The binder covers a patch of a Cyanophyceae SMI1/KNR4 family protein where strands meet loops. Here the target offers greasy and aromatic side chains (L48, L50, Y82, W84) among charged ones (D18, E21, R46, D85), with W40 on a nearby helix. All structures and binding outcomes described here are computed, not measured.

Target sequence: MKWNWNTPAWETPIGLADGVELFCLPGSIVPEEGWPDTFWRHVSERHLLLGVEAQRVIRLFRELEPGESARCHFPPWGLAFYEWDTLLFAATLCYECNNAYIYTAQGKELRAFDPAGPNAARLRDVLKQHLPL

Starting minibinder, 89 residues: VSNEEFKKRVKKYLLEGLKKKGKAAKELIEFVEKAGDEKSQAEFILKLAKKSGDKNAIKNAENMLKDPEAFRRYGLMVVAFIARNLAEQ

The predicted pose of the binder on its target:
């Protein structure tokens, strides 16, 4: 049997999440050096979701429809996923570029998604509901 | 979460979040040391949220004071959120 795996950095950790923080970004790639402390210097307008609202965001992020990433990344929004008070990972979302960067202690990785997908659209609505434009 | 684990993690977040800003972390640490039960711990979280001025944190803290299950599940997450916000002020 050949061992041939490519498990996304978000997939296993998100199963532990029970809280989600929404935040605004300046619309540029956040440096990964000094994670996690350096990352937080780039975010604003932080909003913590708990309970059923958090579970909805977790499900929507997990089920973002597959898509083809453009070569850009201009994220106005991000998500941070928590198990209790432990930061599991963060994601910076670019609907115009059809992608997210996933930030962990191991670095960042790209996730493509379809911004026209129904779960992507619902997640966008949650972000607009809680964050200033 | 046990009372001792609550105190341990809250002190960690307050010391990490407030030491660089010169805020009065000592009074908050002394107050949390006196929290002997879940109600006292939830009251501490509400005090901390009000100090931050964050309306979302205040609403979450008020809910936890009325709902022990919400406190047990989310209390430390709310403390960590508030401490990081205070550190940025």
């Amino acid at each position: 049997m050949k061992w041939n795996w490519n498990t996304p950095a978000w997939e296993t950790p998100i199963g532990l999440a029970d809280g989600v923080e929404l935040f605004c970004l300046p619309g540029s790639i956040v440096p990964e050096e000094g994670w996690p402390d350096t990352f937080w210097r780039h975010v604003s307008e932080r909003h913590l979701l708990l309970g059923v609202e958090a579970q909805r965001v977790i499900r929507l992020f997990r089920e973002l429809e597959p898509g083809e990433s453009a070569r850009c990344h201009f994220p106005p929004w991000g998500l941070a996923f928590y198990e209790w008070d432990t930061l599991l990972f963060a994601a910076t979302l670019c609907y115009e570029c059809n992608n997210a960067y996933i930030y962990t202690a191991q670095g960042k990785e790209l996730r493509a998604f379809d911004p026209a997908g129904p779960n992507a659209a619902r997640l966008r609505d949650v972000l607009k509901q809680h964050l200033p434009l | 979460v046990s009372n001792e684990e609550f105190k341990k993690r809250v002190k960690k977040y307050l010391l990490e979040g407030l030491k660089k800003k010169g805020k009065a972390a000592k009074e908050l640490i002394e107050f949390v040391e006196k929290a002997g039960d879940e109600k006292s711990q939830a009251e501490f979280i509400l005090k901390l949220a009000k100090k931050s001025g964050d309306k979302n944190a205040i609403k979450n803290a008020e809910n936890m004071l009325k709902d022990p299950e919400a406190f047990r599940r989310y209390g430390l997450m709310v403390v960590a959120f508030i401490a990081r916000n205070l550190a940025e002020q």

Every edit changes the binder, and each trial is compared with the current lead, initially the starting design.

## Trial 1

Q: Binder N56, on helix 4, touches target H47 and hydrogen-bonds to L48's backbone. On helix 5, M77 touches target D18, G19, L48, Y82 and W84, while F81 covers target E21, R46, H47 and L48. What do N56S, M77V and F81V do?

A: The modelled interaction gets weaker, and no reliable pose emerges. Shortening all three side chains may leave too little to grip with.

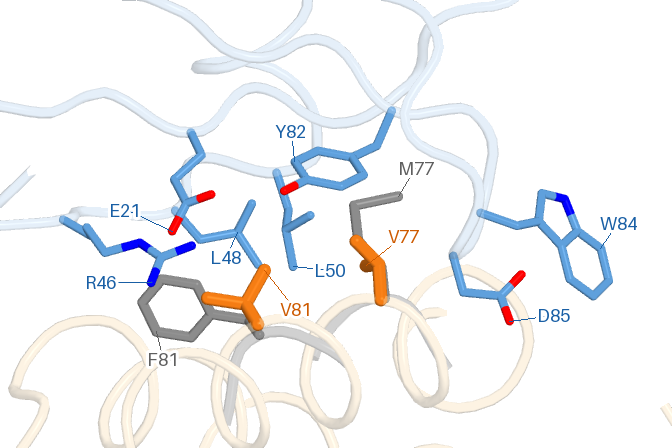
M77V and F81V near target L48, Y82 and W84, with old side chains gray, new ones orange and target residues blue. Each close-up shows one of several predicted models, with close polar atoms joined by dashes; the text goes by what most predictions agree on, which may be fewer bonds.

## Trial 2

Q: Binder K8, on helix 1, has no steady contact. Y74, on helix 5, touches target D18, L50 and G51, hydrogen-bonding to G51's backbone. How do K8R and Y74N fare alongside M77V?

A: The modelled interaction gets much stronger, making this the current lead. N74 touches target L50, V77 meets target L48, Y82, W84 and D85, and R8 finds no partner. Binder R73 loses its salt bridge to target D18. Smaller side chains may seat helix 5 better, but no single edit can be credited.

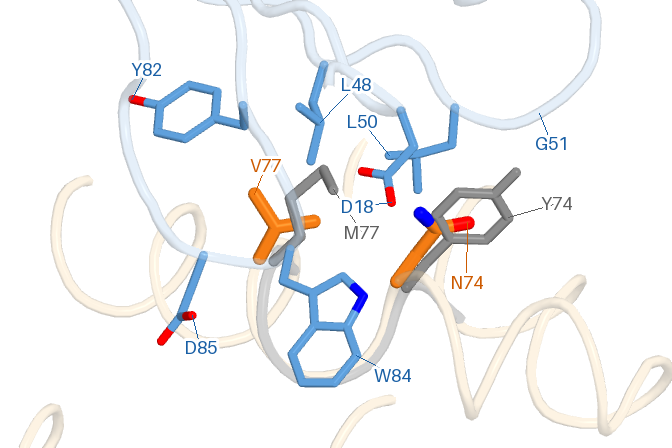
M77V and Y74N beside target L48, L50 and W84.

## Trial 3

Q: Binder A70, on helix 5, has no steady contact. What if A70M accompanies N74Y and V77M, restoring the larger residues by target L50 and Y82?

A: The set is predicted to be very harmful. The binder's placement becomes uncertain, possibly because the added bulk fits poorly here.

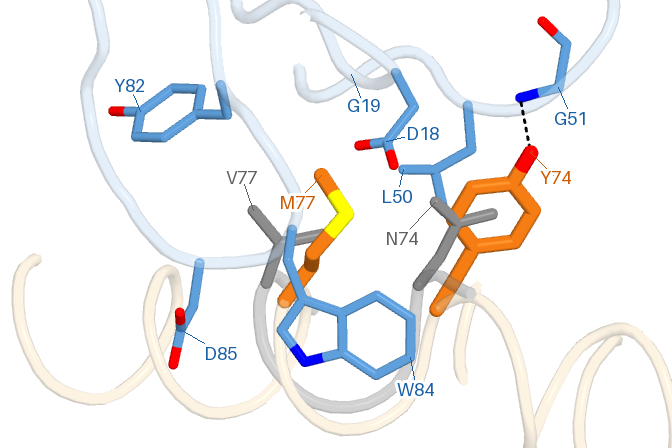
V77M and N74Y near target D18, L50 and Y82.

## Trial 4

Q: What if N74Y and V77M come instead with F81V, removing the ring that covers target R46 and H47?

A: Predicted binding is far weaker. Without a dependable pose, contacts cannot explain why.

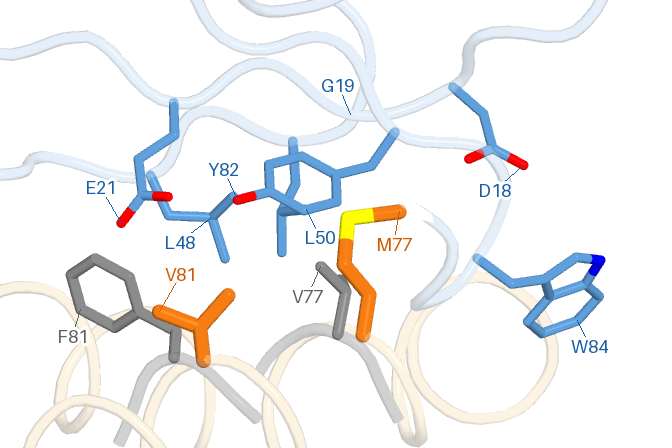
V77M and F81V facing target E21, L48 and Y82.

## Trial 5

Q: Binder Y13, on helix 1, touches and hydrogen-bonds to target D85, while A70 has no partner. What follows from Y13I and A70M?

A: The pair is predicted to be helpful and joins the current lead. I13 rests against target D85 without the hydrogen bond, M70 reaches target L50, and binder R9 gains contact with target W84. Extra nonpolar contact may outweigh the losses, which include binder N56's hydrogen bond to target H47.

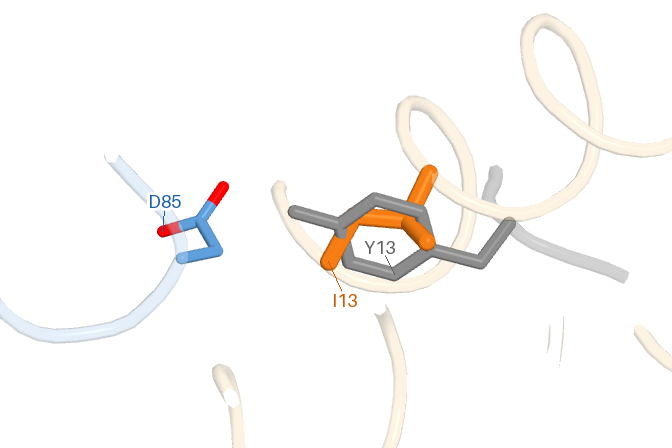
Y13I beside target D85.

## Trial 6

Q: On helix 5, binder R73 touches target D18, V77 touches target L48 and Y82, and N85 hydrogen-bonds to target R46. How about R73M, V77T and N85Q?

A: The modelled interaction weakens sharply. M73 only grazes the target, T77 hydrogen-bonds to target W84's backbone, and Q85 keeps the bond to target R46. Losing a positive charge near an aspartate, or putting a hydroxyl among greasy residues, may be costly.

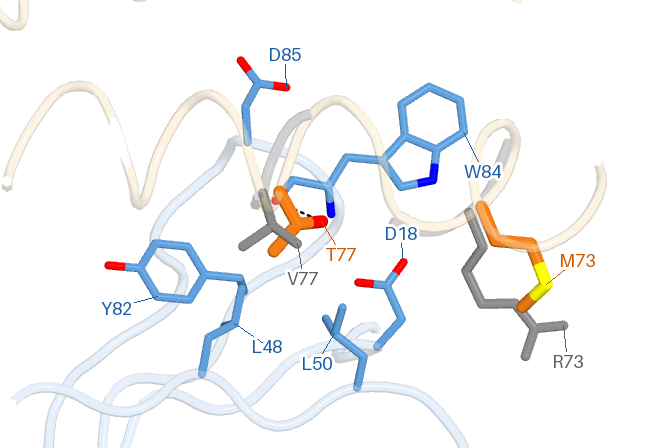
V77T and R73M near target D18, Y82 and W84.

## Trial 7

Q: Binder V77 and F81 both lean on target L48. What happens with just V77M and F81V?

A: This is predicted to be very harmful, and the binder has no convincing placement. Shifting bulk along helix 5 may disturb its fit in this background.

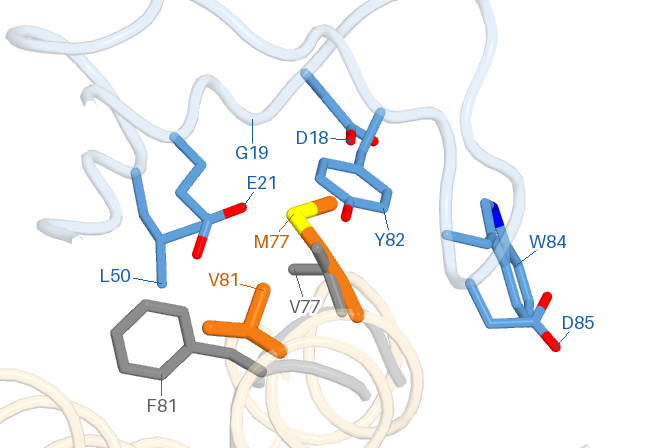
V77M and F81V by target G19, Y82 and W84.

## Trial 8

Q: Binder N56 hydrogen-bonds to target L48's backbone, and L76, on helix 5, touches target D85. What do N56I and L76S bring?

A: The modelled interaction gets much weaker, with no trustworthy pose. Isoleucine cannot make that side-chain hydrogen bond and serine offers little surface, so either could contribute.

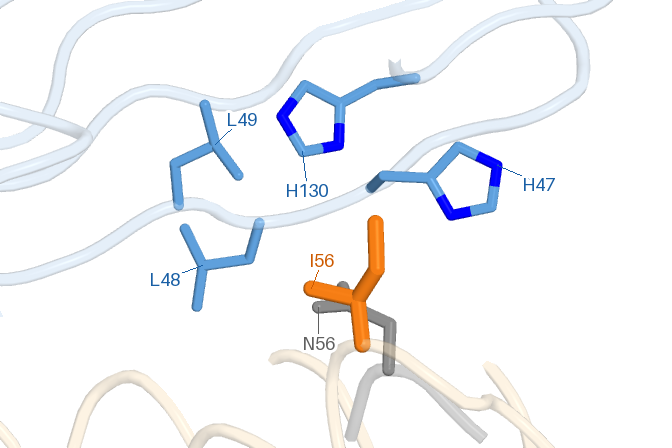
N56I next to target H47 and L48.

## Trial 9

Q: Binder I13 touches target D85, and binder N85 bonds to target R46. How do I13K and N85Q fare?

A: Predicted binding falls steeply, and the pose is unresolved. Lysine might seem suited to an aspartate, but nothing here shows such a pair forming.

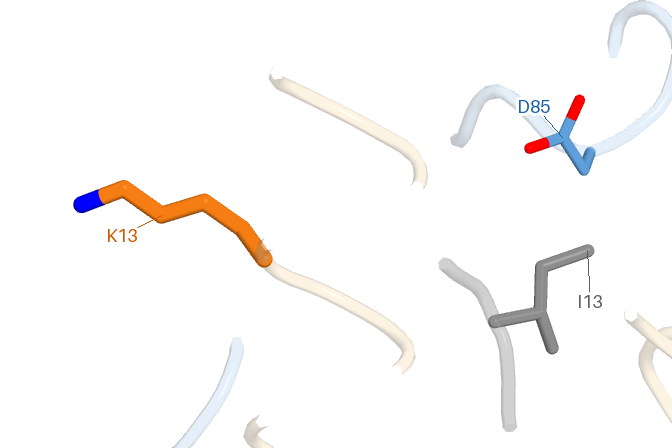
I13K near target D85, with the variant laid onto the earlier pose.

## Trial 10

Q: Binder N60, on helix 4, bonds to target L48's backbone and touches L50. What if N60Y comes with I13N and V77L, at positions touching target D85 and Y82 respectively?

A: Together they are predicted to be very harmful. The binder shifts: Y60 hydrogen-bonds to target E53, L77 touches only target W84, and N13 has no steady partner. The larger side chains may push it off its seat.

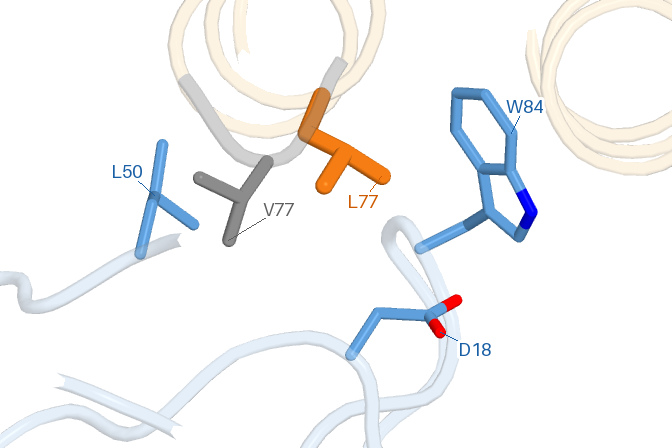
V77L near target D18, L50 and W84, with the old binder laid onto the new pose.

## Trial 11

Q: On helix 5, binder N74 touches target L50, L76 touches target D85, and R84 lies against target W40 and the like-charged R46. What about N74H, L76F and R84L?

A: The modelled interaction becomes far weaker. H74 adds contacts with target D18 and W84's backbone, and F76 stays on target D85. However, L84 leaves target W40, and binder N85 loses its bond to target R46. These losses may outweigh any relief of charge repulsion.

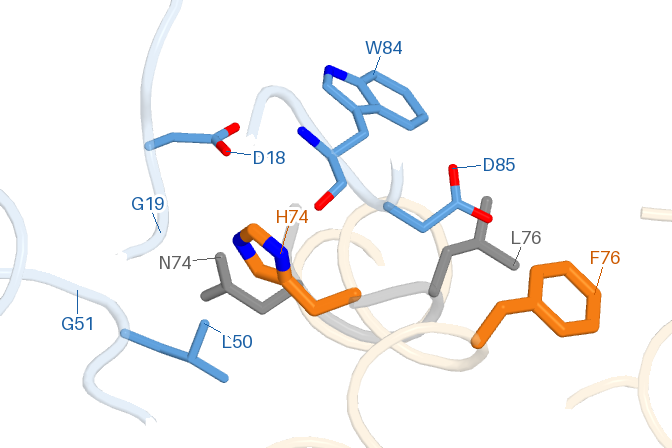
N74H and L76F beside target D18, W84 and D85.

## Trial 12

Q: Binder N74 touches target L50, V77 touches target L48 and Y82, and F81 covers target E21 and R46 through L48. What do N74Y, V77M and F81V do now?

A: The modelled interaction gets stronger, and all three enter the current lead. Y74 hydrogen-bonds to target G51's backbone, M77 spans target D18, G19, L48, Y82 and W84, and V81 meets target L48 and Y82. Binder R73 regains its salt bridge to target D18, though M70 leaves target L50.

Context matters. Only N74Y separates this variant from trial 7, so tyrosine is favored here, perhaps for its backbone bond. Only Y13I and A70M separate it from trial 4.

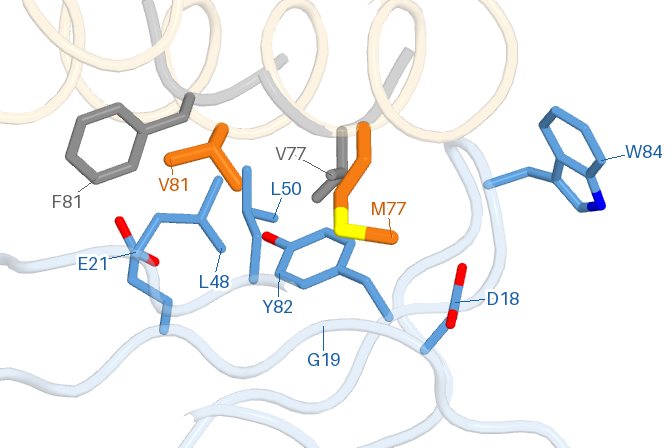
V77M and F81V among target D18, L48, Y82 and W84.

## Trial 13

Q: Binder R9, on helix 1, forms a salt bridge with target D85, which binder L76 also touches. What comes of R9W and L76F?

A: The pair is predicted to be very harmful, leaving no reliable pose. Lost charge pairing or crowding by the rings could be responsible.

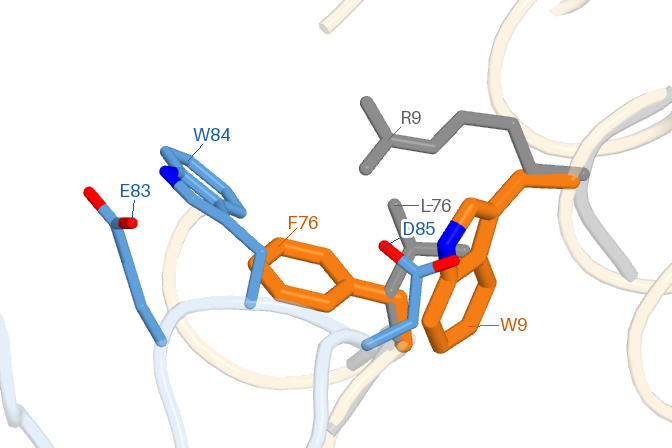
R9W and L76F near target W84 and D85, with the variant laid onto the earlier pose.

## Trial 14

Q: Binder K19, in a loop, forms a salt bridge with target D37. On helix 5, R72 grazes target W84 and L76 touches target D85. How do K19D, R72L and L76I fare?

A: The modelled interaction gets weaker. I76 touches target W84 and D85, but binder D19 and L72 have no steady contacts. Charge reversal near target D37 is a plausible cause.

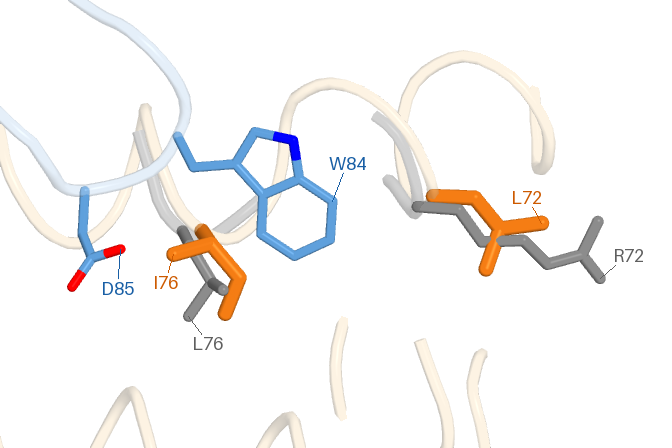
L76I and R72L by target W84 and D85.

## Trial 15

Q: Binder L76 touches target D85, while R84 lies against target W40 and L87 and hydrogen-bonds to Y82. What about L76W and R84K?

A: Predicted binding is much weaker, and the placement is uncertain. Lysine keeps the charge but lacks arginine's flat, hydrogen-bonding head, which may matter, as may tryptophan's bulk.

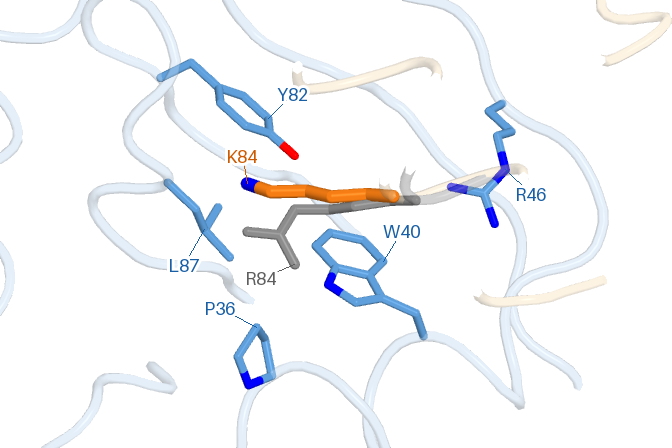
R84K near target W40, Y82 and L87, with the variant laid onto the earlier pose.

## Trial 16

Q: Binder R9 pairs with target D85, R72 grazes target W84, and M77 reaches from target D18 to W84. What do R9E, R72K and M77F do?

A: They are predicted to be very harmful. The pose shifts, E9 and K72 lack partners, and F77 touches target L48, Y82, W84 and D85 but not D18 or G19. Binder Y74 loses its backbone bond. Repulsion from target D85 or the rigid ring may be to blame.

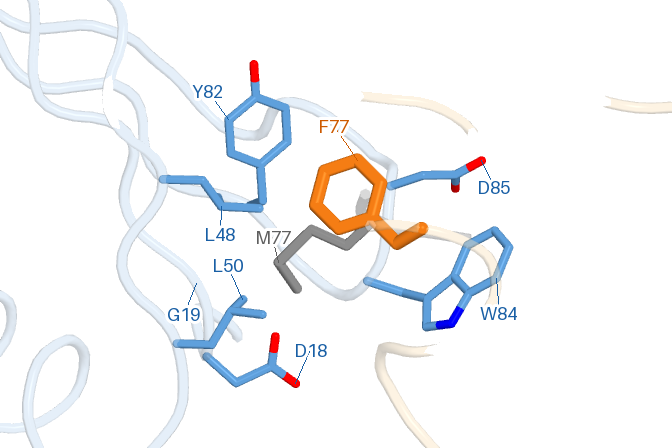
M77F among target L48, Y82, W84 and D85.

## Trial 17

Q: Binder R9 pairs with target D85, while M77 and V81 share target L48 and Y82. What follows from R9L, M77R and V81H?

A: The modelled interaction weakens greatly, with no dependable pose. Removing a salt bridge while putting polar groups on a greasy patch is a likely reason.

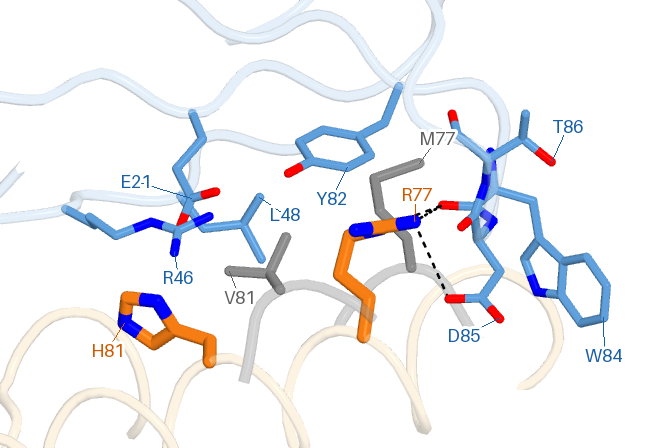
M77R and V81H near target L48, Y82 and W84.

## What the target wants

The best design comes from trial 12 and differs from the start by K8R, Y13I, A70M and F81V. Its predicted binding is far stronger, and its interface is modelled with confidence.

Final sequence: VSNEEFKRRVKKILLEGLKKKGKAAKELIEFVEKAGDEKSQAEFILKLAKKSGDKNAIKNAENMLKDPEMFRRYGLMVVAVIARNLAEQ

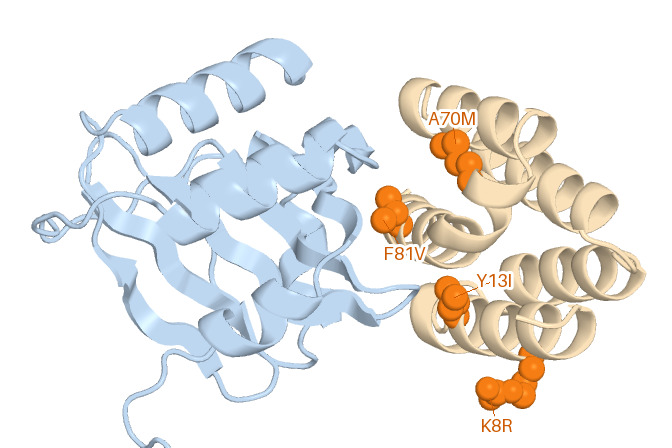
The whole final complex, target pale blue and binder pale orange, with side chains that differ from the start as orange spheres.

The predictions favor an interface carried by binder helix 5, with nonpolar side chains at 77 and 81 over target L48 and Y82. Positions 74, 77 and 81 work as a set: Y74, M77 and V81 come out ahead with I13 and M70 present, whereas N74, V77 and F81 do better without them.

Around this core, the favored design places positive binder residues R9, K19 and R73 opposite target D85, D37 and D18 respectively. Binder N56 and Y74 hydrogen-bond to the target backbone, medium-sized I13 and L76 rest on target D85, and binder R84 lies against target W40.

The predictions disfavor variants that remove or reverse those positive charges, put polar side chains at 77, put aromatic rings at 76, or replace binder N56 or R84. Each such change comes with other edits, so its individual cost remains an inference.